Fitting a minibinder to a Pasteurellaceae RepL domain protein

How does a small protein grip an aromatic ring that sits among charged and polar side chains? The ring calls for a nonpolar cover, while its neighbours need either water or a polar partner. That is the problem at this site on our target, a plasmid replication protein RepL domain-containing protein from Pasteurellaceae. All the structures and outcomes we discuss are a model's predictions, and none has been tested by experiment.

Here is the target: MKQVHYMAKRAKQKGRKEKGSFVGIPKTIVRSPQFRNLNGNETKVFLHLYSNYTGSNNGYLAISYNKAKDYGLSRQTLSSTLKSLEEKGWIEKSRQGGKGVLSLYAVTIEPINEVLKDGLPVHDLKPTATASHKWKFFQPQK

Here is the starting binder, 70 residues long: PLPLSKAERKEWVLRLIEGNKTGRVKDVFKELEPYNINAVIQELGKYAKEKGDYTEADAIYDALMELLNQ

The two are predicted to dock like this:
């Protein structure tokens, strides 16, 4: 598993550009049995989705096949990986994709945001004040 | 761990909810410890999903994990 260096969300604040932009994952999440239960593809896809999180766009996260291909995932593997992350409680599908339109996701480690384009909601989930942390309630097989 | 029926899991969830409100999760944990805690945690997740609010379940989960790691 590739180790992700923690870069606090505060580093996207002014004055911390020396390391580039980043997202932070609490150590307790990374060290959890649920996170350790993720395989390499699940970890890569989750981190890619979360890397697009700005603090205000949870529910508008996506990964295209072109991006997944850079991680070595086929279309079928990407689809099954996203489904597995949902089953394990790490993401929620916020808009079903279709022809020419990507599915959108929210990560469960952040609150769901209201995201508007031209004054209209872009996804189908209700915004929340706190993260659900659904991954906590999935118990890995022994 | 000792097994729990579906009804028993729900009863333990209710006890954990009450324990959280009264600051007594540790006491409930001591009684729960010989049983299948993972099944109760899964049931707690179902409770939170039905309620549409994970705040209470998150607090209980964190308390249980702290106690398990001592």
């Amino acid at each position: 598993m590739k180790q992700v260096h923690y870069m606090a969300k505060r580093a996207k604040q002014k004055g911390r550009k020396e390391k580039g932009s980043f997202v932070g994952i609490p150590k307790t999440i990374v060290r959890s049995p649920q996170f350790r239960n993720l395989n390499g593809n699940e970890t890569k896809v989750f981190l890619h989705l979360y890397s697009n999180y700005t603090g205000s766009n949870n529910g508008y996260l996506a990964i295209s096949y072109n991006k997944a291909k850079d991680y070595g995932l086929s279309r079928q593997t990407l689809s099954s990986t996203l489904k597995s992350l949902e089953e394990k409680g790490w993401i929620e599908k916020s808009r079903q994709g279709g022809k020419g339109v990507l599915s959108l996701y929210a990560v469960t480690i952040e609150p769901i945001n209201e995201v508007l384009k031209d004054g209209l909601p872009v996804h189908d989930l209700k915004p929340t004040a706190t993260a659900s942390h659904k991954w906590k309630f999935f118990q890995p097989q022994k | 761990p000792l097994p729990l029926s579906k009804a028993e899991r729900k009863e333990w969830v209710l006890r954990l909810i009450e324990g959280n409100k009264t600051g007594r999760v540790k006491d409930v944990f001591k009684e729960l410890e010989p049983y299948n805690i993972n099944a109760v945690i899964q049931e707690l997740g179902k409770y939170a999903k039905e309620k549409g609010d994970y705040t209470e379940a998150d607090a209980i989960y964190d308390a249980l994990m702290e106690l398990l790691n001592q």

The binder's third and fourth helices face the target's Phe137 and its neighbours, including Lys136 and Gln139. Each variant makes one or two swaps in the parent, meaning the best binder so far.

Variant 1. We begin in helix 4 with p.Asp58Phe + p.Tyr61Lys. Asp58 rests against the target's His133 and forms a salt bridge with its Lys136, while Tyr61 hydrogen-bonds to target Gln34 and lies against Lys136 and Phe137. The pair is predicted to weaken binding greatly. No reliable complex emerges; plausibly, Lys61 removes aromatic packing and brings a like charge near target Lys136.

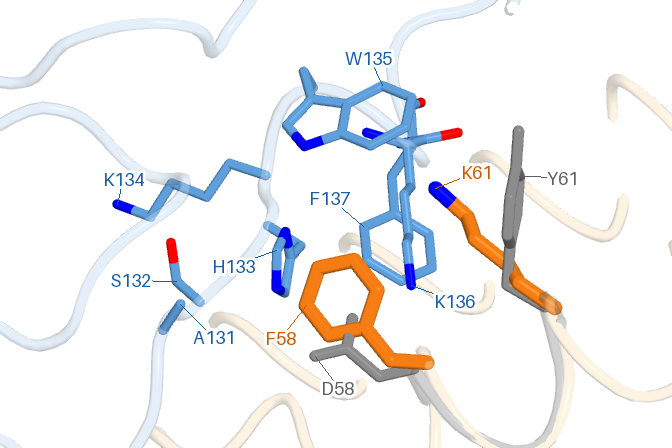
The swaps p.Asp58Phe + p.Tyr61Lys are laid onto the parent's pose near target His133, Lys136 and Phe137, with old side chains gray, new ones orange and target residues blue. The close-ups each come from a single predicted structure, whose polar contacts are dashed; the text goes by what most predictions agree on, which may be fewer bonds.

Variant 2. Next comes p.Ile41Tyr + p.Asp58Leu. Ile41, in helix 3, touches target Phe137 and Gln139, and Asp58 pairs with target Lys136. By the model, this variant is far less likely to bind. Its placement is uncertain: tyrosine may be too bulky, or leucine may leave the target's lysine short of a polar partner.

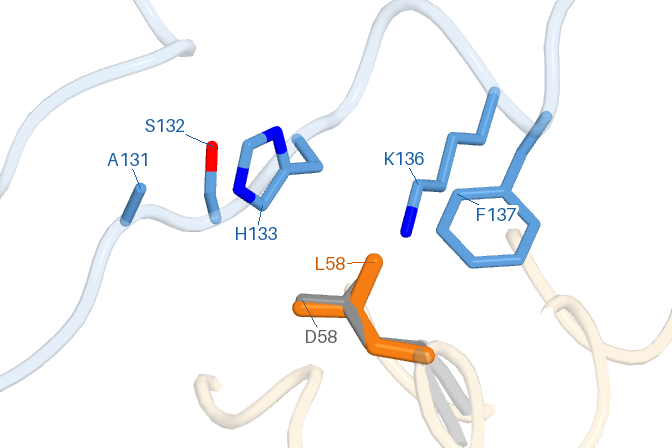
Here p.Asp58Leu is overlaid on the parent's pose beside target His133 and Lys136.

Variant 3. With p.Asp62Glu, we change a helix 4 residue that forms a salt bridge to target Lys136. The swap is predicted to impair binding. We get no dependable contacts, but since the charge is retained, I infer that side-chain length matters here.

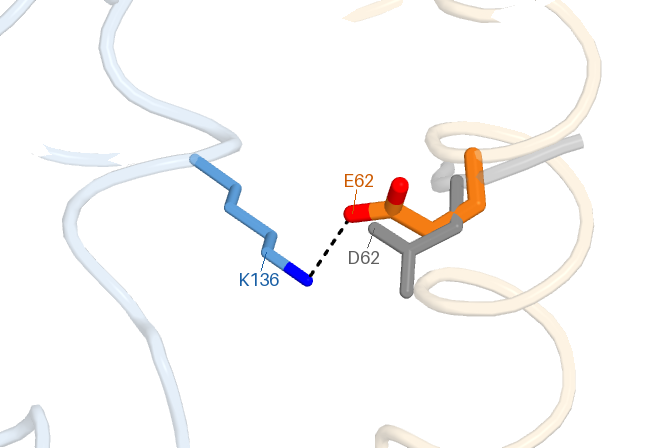
The swap p.Asp62Glu appears with target Lys136.

Variant 4. Now take p.Gln42Arg + p.Asp58Glu. Gln42, in helix 3, leans on target Gln139, and Asp58 meets target His133 and Lys136. This variant is predicted to bind more weakly, and it finds no clear position. Arginine adds positive charge near a lysine-rich surface and glutamate lengthens the acid's reach; either could be responsible.

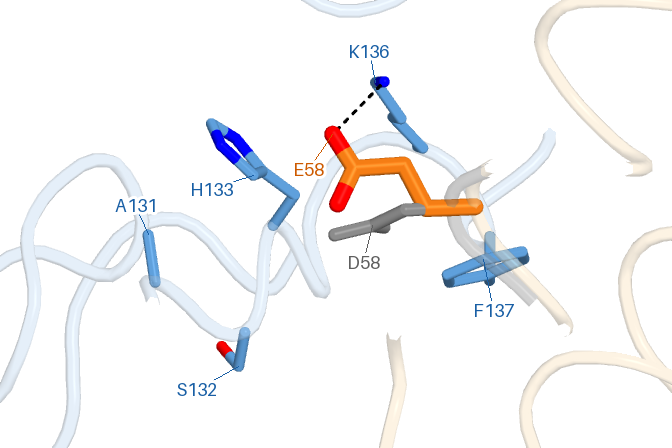
We see p.Asp58Glu near target His133, Lys136 and Phe137.

Variant 5. The swap p.Ala57Leu replaces a helix 4 methyl group that sits against target Phe137. Binding is predicted to weaken sharply. The model cannot place this binder with confidence. Leucine is hydrophobic too, so the likely difficulty is a lack of room beside the ring.

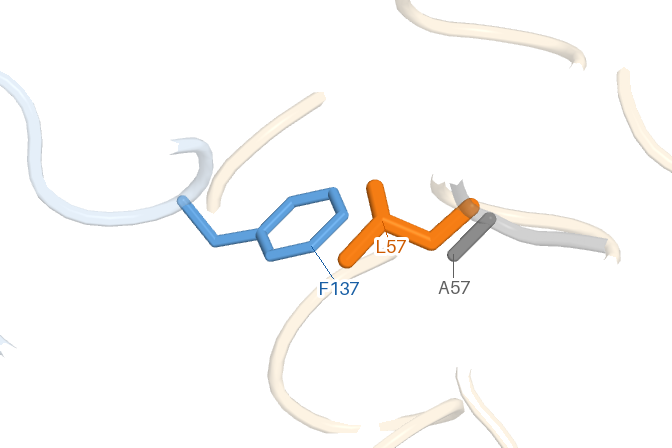
On the parent's pose, p.Ala57Leu is shown beside target Phe137.

Variant 6. Consider p.Asn38Ile + p.Tyr61Phe. Asn38, in helix 3, contacts target Gln139, and Tyr61 hydrogen-bonds to target Gln34. Together the swaps are predicted to impair binding severely, leaving no trustworthy arrangement. Both remove a polar group beside a target glutamine, which may explain the loss, though we cannot separate their effects.

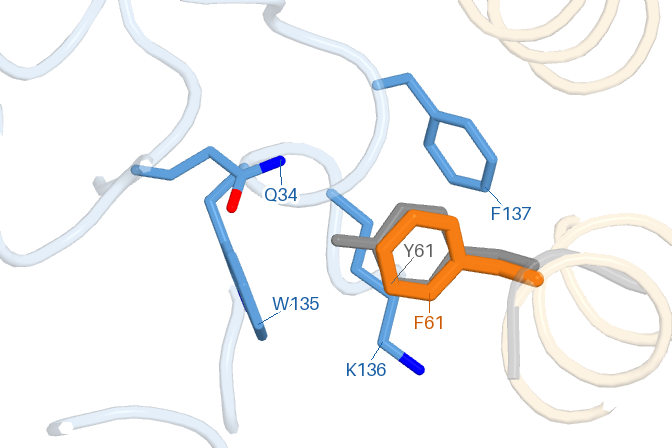
The swap p.Tyr61Phe is superimposed on the parent's pose with target Gln34, Lys136 and Phe137.

Variant 7. In p.Ala57Trp, we return to the alanine touching target Phe137. The model makes this variant much less likely to bind and offers no convincing complex. Aromatic rings can stack when space allows, but this result and the leucine result both suggest a tight gap.

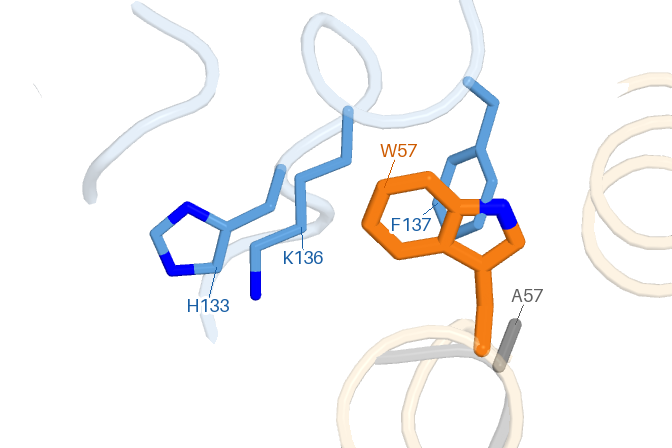
Here p.Ala57Trp is laid onto the parent's pose near target His133, Lys136 and Phe137.

Variant 8. The pair p.Tyr54Phe + p.Tyr61Ala changes two helix 4 tyrosines. Tyr54 lies against target Ser132, Lys134 and Phe137, and Tyr61 meets target Gln34, Lys136 and Phe137. Predicted binding is about unchanged, and we keep the starting design as parent. The binder, however, sits elsewhere: Phe54 touches target Arg75, Gly100 and Val101, and Ala61 touches target Leu102. The result therefore cannot show that the original interface tolerates these swaps.

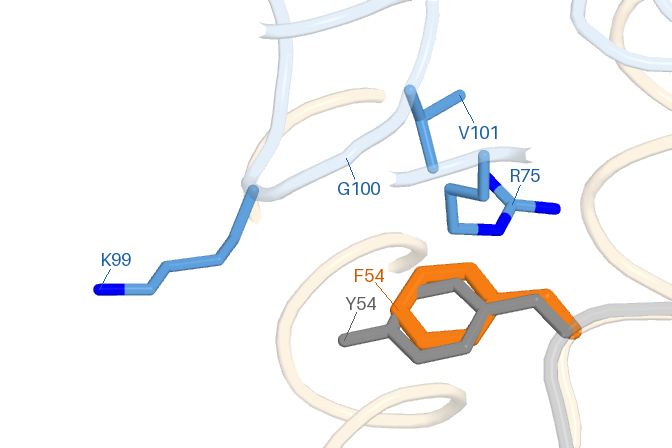
With the parent laid onto the new pose, p.Tyr54Phe appears near target Arg75, Gly100 and Val101.

Variant 9. Back in helix 3, p.Leu44Ile alters another residue that nestles against target Phe137. This variant is predicted to bind far more weakly. There are no reliable contacts to inspect, but the two side chains are isomers, so moving the branch toward the backbone probably disturbs the packing or the helix.

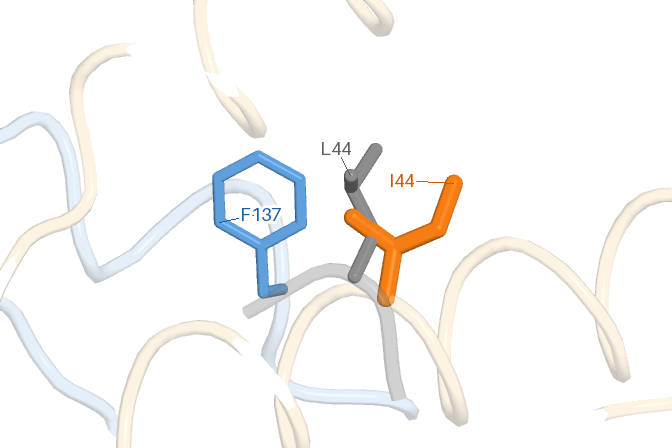
The swap p.Leu44Ile is drawn with target Phe137.

Variant 10. We turn to p.Ile41Phe + p.Asp62Tyr. Ile41 contacts target Phe137 and Gln139, while Asp62 pairs with target Lys136. The combination is predicted to impair binding greatly, and its geometry is unresolved. Crowding at binder position 41, loss of the salt bridge, or both could account for that.

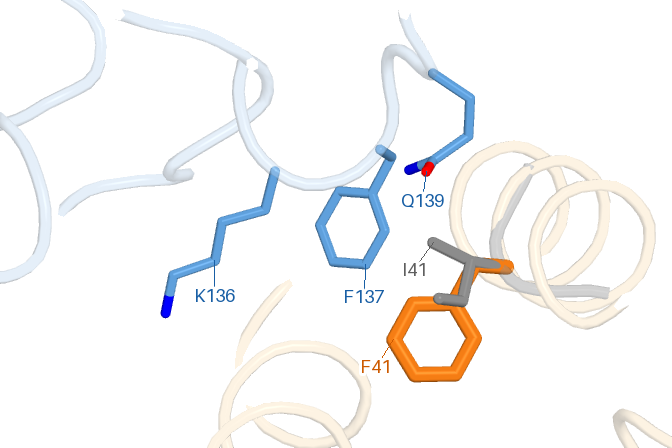
Overlaid on the parent's pose, p.Ile41Phe appears with target Phe137 and Gln139.

Variant 11. Now consider p.Asn38Ser + p.Leu68Lys. Asn38 rests on target Gln139, whereas Leu68, in helix 4, has no consistent target contact. This variant is predicted to bind more tightly and becomes the parent, carrying both swaps. Ser38 keeps the contact with target Gln139 and adds a hydrogen bond to it, while Lys68 gains no steady partner. The short hydroxyl side chain may suit that amide well, although Lys68 could contribute indirectly.

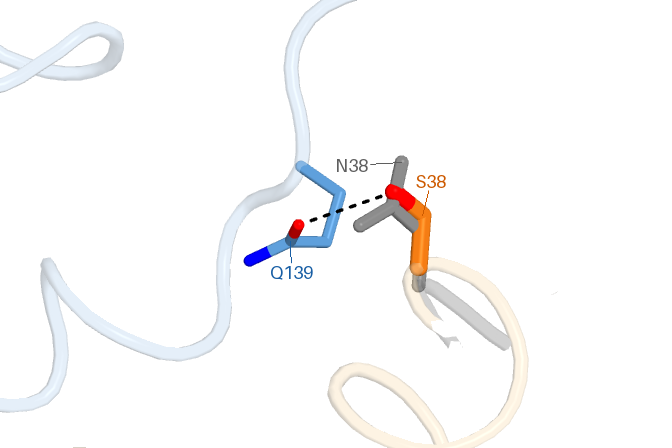
We see p.Asn38Ser beside target Gln139.

Variant 12. The swap p.Gly45Met adds a side chain where helix 3 just grazes target Phe137. It is predicted to weaken binding drastically, with no well-defined complex. Glycine's contribution may be the space it leaves for the ring to approach the helix.

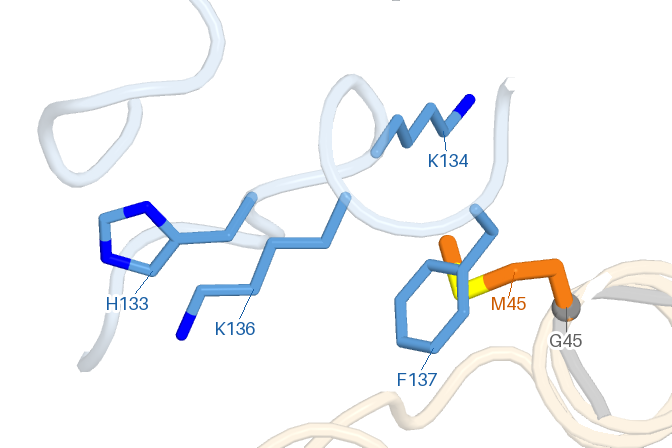
On the parent's pose, p.Gly45Met is drawn near target Lys134 and Phe137.

Variant 13. Next is p.Ile17Val + p.Ser38Asn. Ile17, in helix 1, makes no lasting target contact, and Ser38 hydrogen-bonds to target Gln139. By the model, the variant is less likely to bind. Val17 likewise has no regular partner, and Asn38 touches target Gln139 without the hydrogen bond. Because Lys68 is still present, this supports a role for the serine, though the valine prevents a clean test.

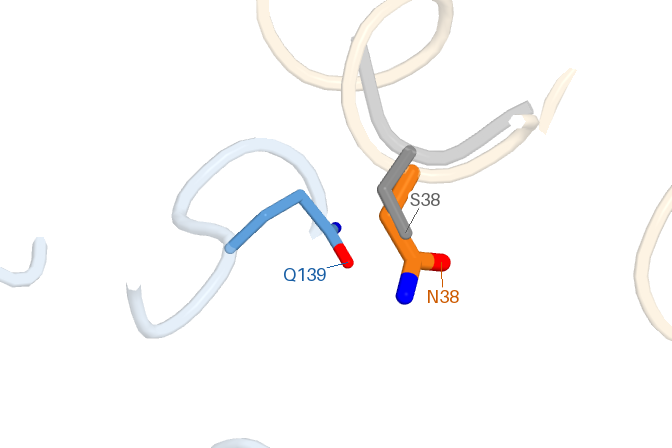
The swap p.Ser38Asn is shown with target Gln139.

Variant 14. With p.Tyr54Ser, we replace the ring lying along target Ser132, Lys134 and Phe137. This binder is predicted to bind much more weakly, and it cannot be placed reliably. Serine retains a hydroxyl but is probably too small to cover the same surface.

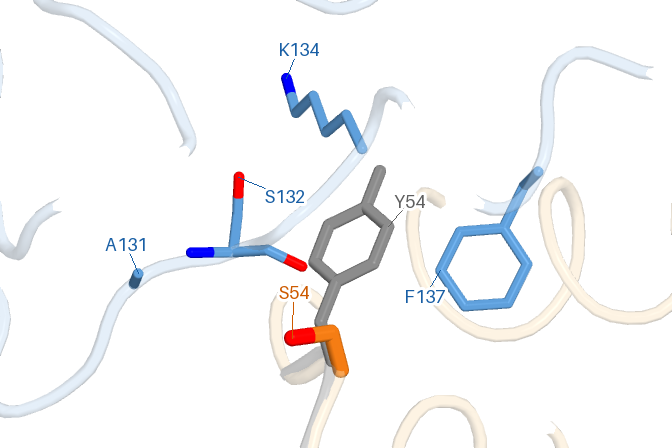
Here p.Tyr54Ser is superimposed on the parent's pose near target Ser132, Lys134 and Phe137.

Variant 15. Take p.Gln42Phe + p.Asp62Met, at residues that meet target Gln139 and Lys136, respectively. The swaps are predicted to impair binding heavily, and no credible arrangement appears. Both put nonpolar groups opposite polar ones, a plausible mismatch, and methionine cannot form the salt bridge.

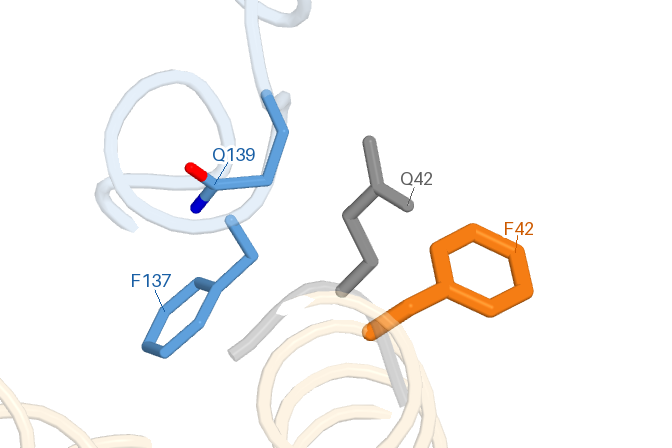
We see p.Gln42Phe with target Phe137 and Gln139.

Variant 16. Then comes p.Gly45Ala + p.Asp58Ser. Gly45 brushes target Phe137, while Asp58 lies against target His133 and Lys136, forming a salt bridge with the latter. Binding is far less likely, by the model, and the contacts are uncertain. Even a methyl group might crowd the ring, or serine might fall short of the lysine.

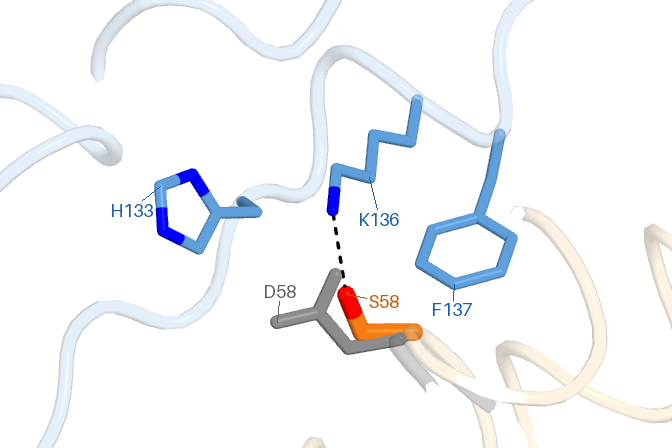
The swap p.Asp58Ser appears beside target His133 and Lys136.

Variant 17. In p.Asp58Asn, an amide replaces that same acid beside target His133 and Lys136. The swap is predicted to strengthen binding, and we carry it forward. Asn58 still touches both residues, exchanges the salt bridge for a hydrogen bond to target Lys136, and gains a hydrogen bond to the backbone of target Ser132. Asparagine is close to aspartate in size but can donate hydrogen bonds as well as accept them, which probably explains the gain.

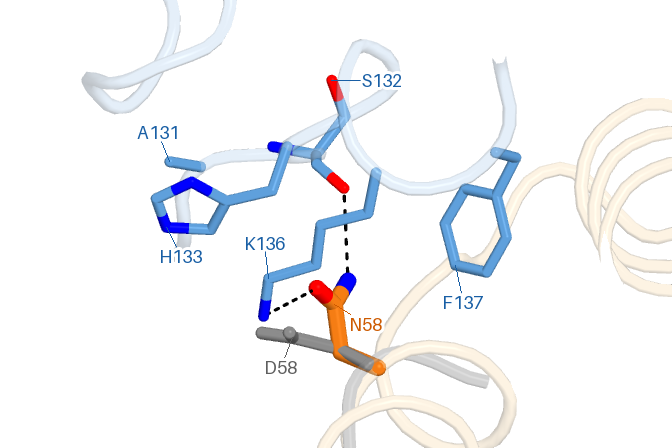
Here p.Asp58Asn is shown with target Ser132, His133 and Lys136.

Variant 18. The pair p.Gly45Trp + p.Thr55His changes two glancing contacts, Gly45 with target Phe137 and Thr55, in helix 4, with target Thr130. It is predicted to weaken binding greatly. No dependable structure results. Crowding at binder position 45 would fit the methionine and alanine variants too, though histidine may contribute.

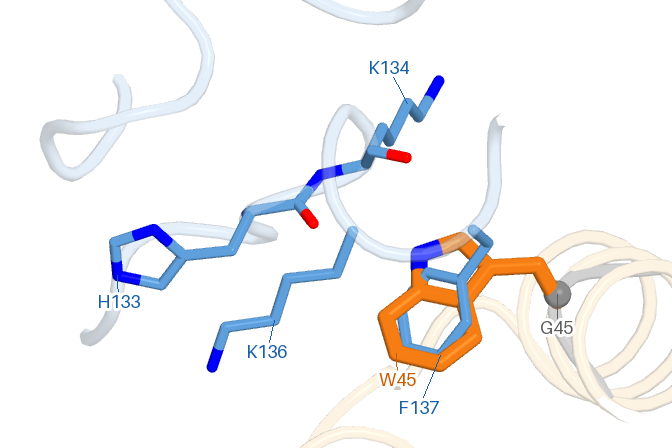
Laid onto the parent's pose, p.Gly45Trp appears near target Lys134 and Phe137.

Variant 19. We come to p.Ser38Asn + p.Tyr61Ile. Ser38 hydrogen-bonds to target Gln139, and Tyr61 does so to target Gln34 while covering Lys136 and Phe137. The variant is predicted to bind far more weakly, and its position is unclear. Losing those hydroxyl groups along with the aromatic ring is a likely cause.

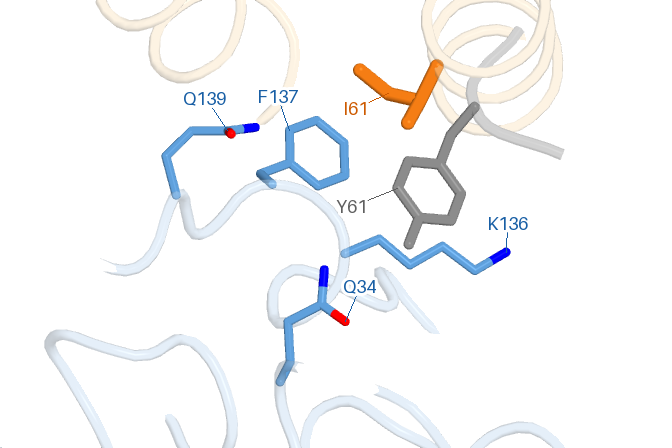
The swap p.Tyr61Ile is drawn with target Gln34, Lys136 and Phe137.

The best design overall is variant 17, which carries p.Asn38Ser + p.Asp58Asn + p.Leu68Lys. It is predicted to bind much more tightly than the starting design, and the model is confident of its interface.

Here is its sequence: PLPLSKAERKEWVLRLIEGNKTGRVKDVFKELEPYNISAVIQELGKYAKEKGDYTEANAIYDALMELKNQ

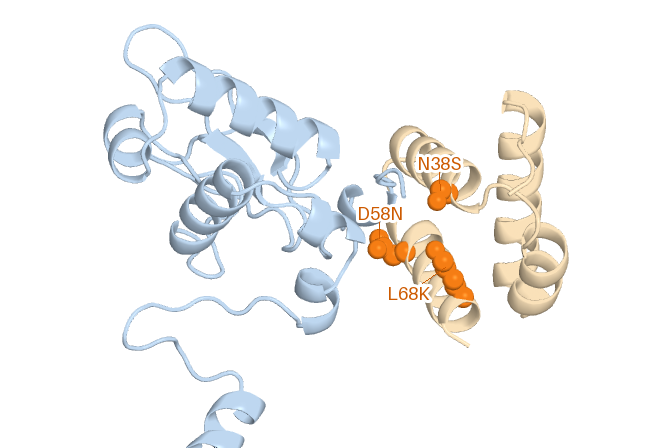
The whole final complex shows the target in pale blue and the binder in pale orange, with the changed side chains Ser38, Asn58 and Lys68 as orange spheres.

So what does this target want? The predictions favor a closely fitted pocket for its Phe137, built from the binder's Ile41, Leu44, Tyr54, Ala57 and Tyr61, with Gly45 apparently leaving room. Single swaps support leucine at 44, glycine at 45, a large ring at 54 and a small side chain at 57. The case for Ile41 and Tyr61 rests on their contacts and on paired swaps.

Around that pocket, the predictions favor polar groups of suitable reach. The binder's Ser38 and Gln42 meet target Gln139, and its Tyr61 hydrogen-bonds to target Gln34. A short amide at binder position 58 links the target's Ser132 backbone and Lys136, while a short acid at 62 supplies the salt bridge to that lysine. The predictions argue against adding bulk around the target's ring, stripping away aromatic cover, or making the polar rim greasy. They also counsel care with conservative swaps, since one shifted branch or one extra methylene is enough to weaken predicted binding.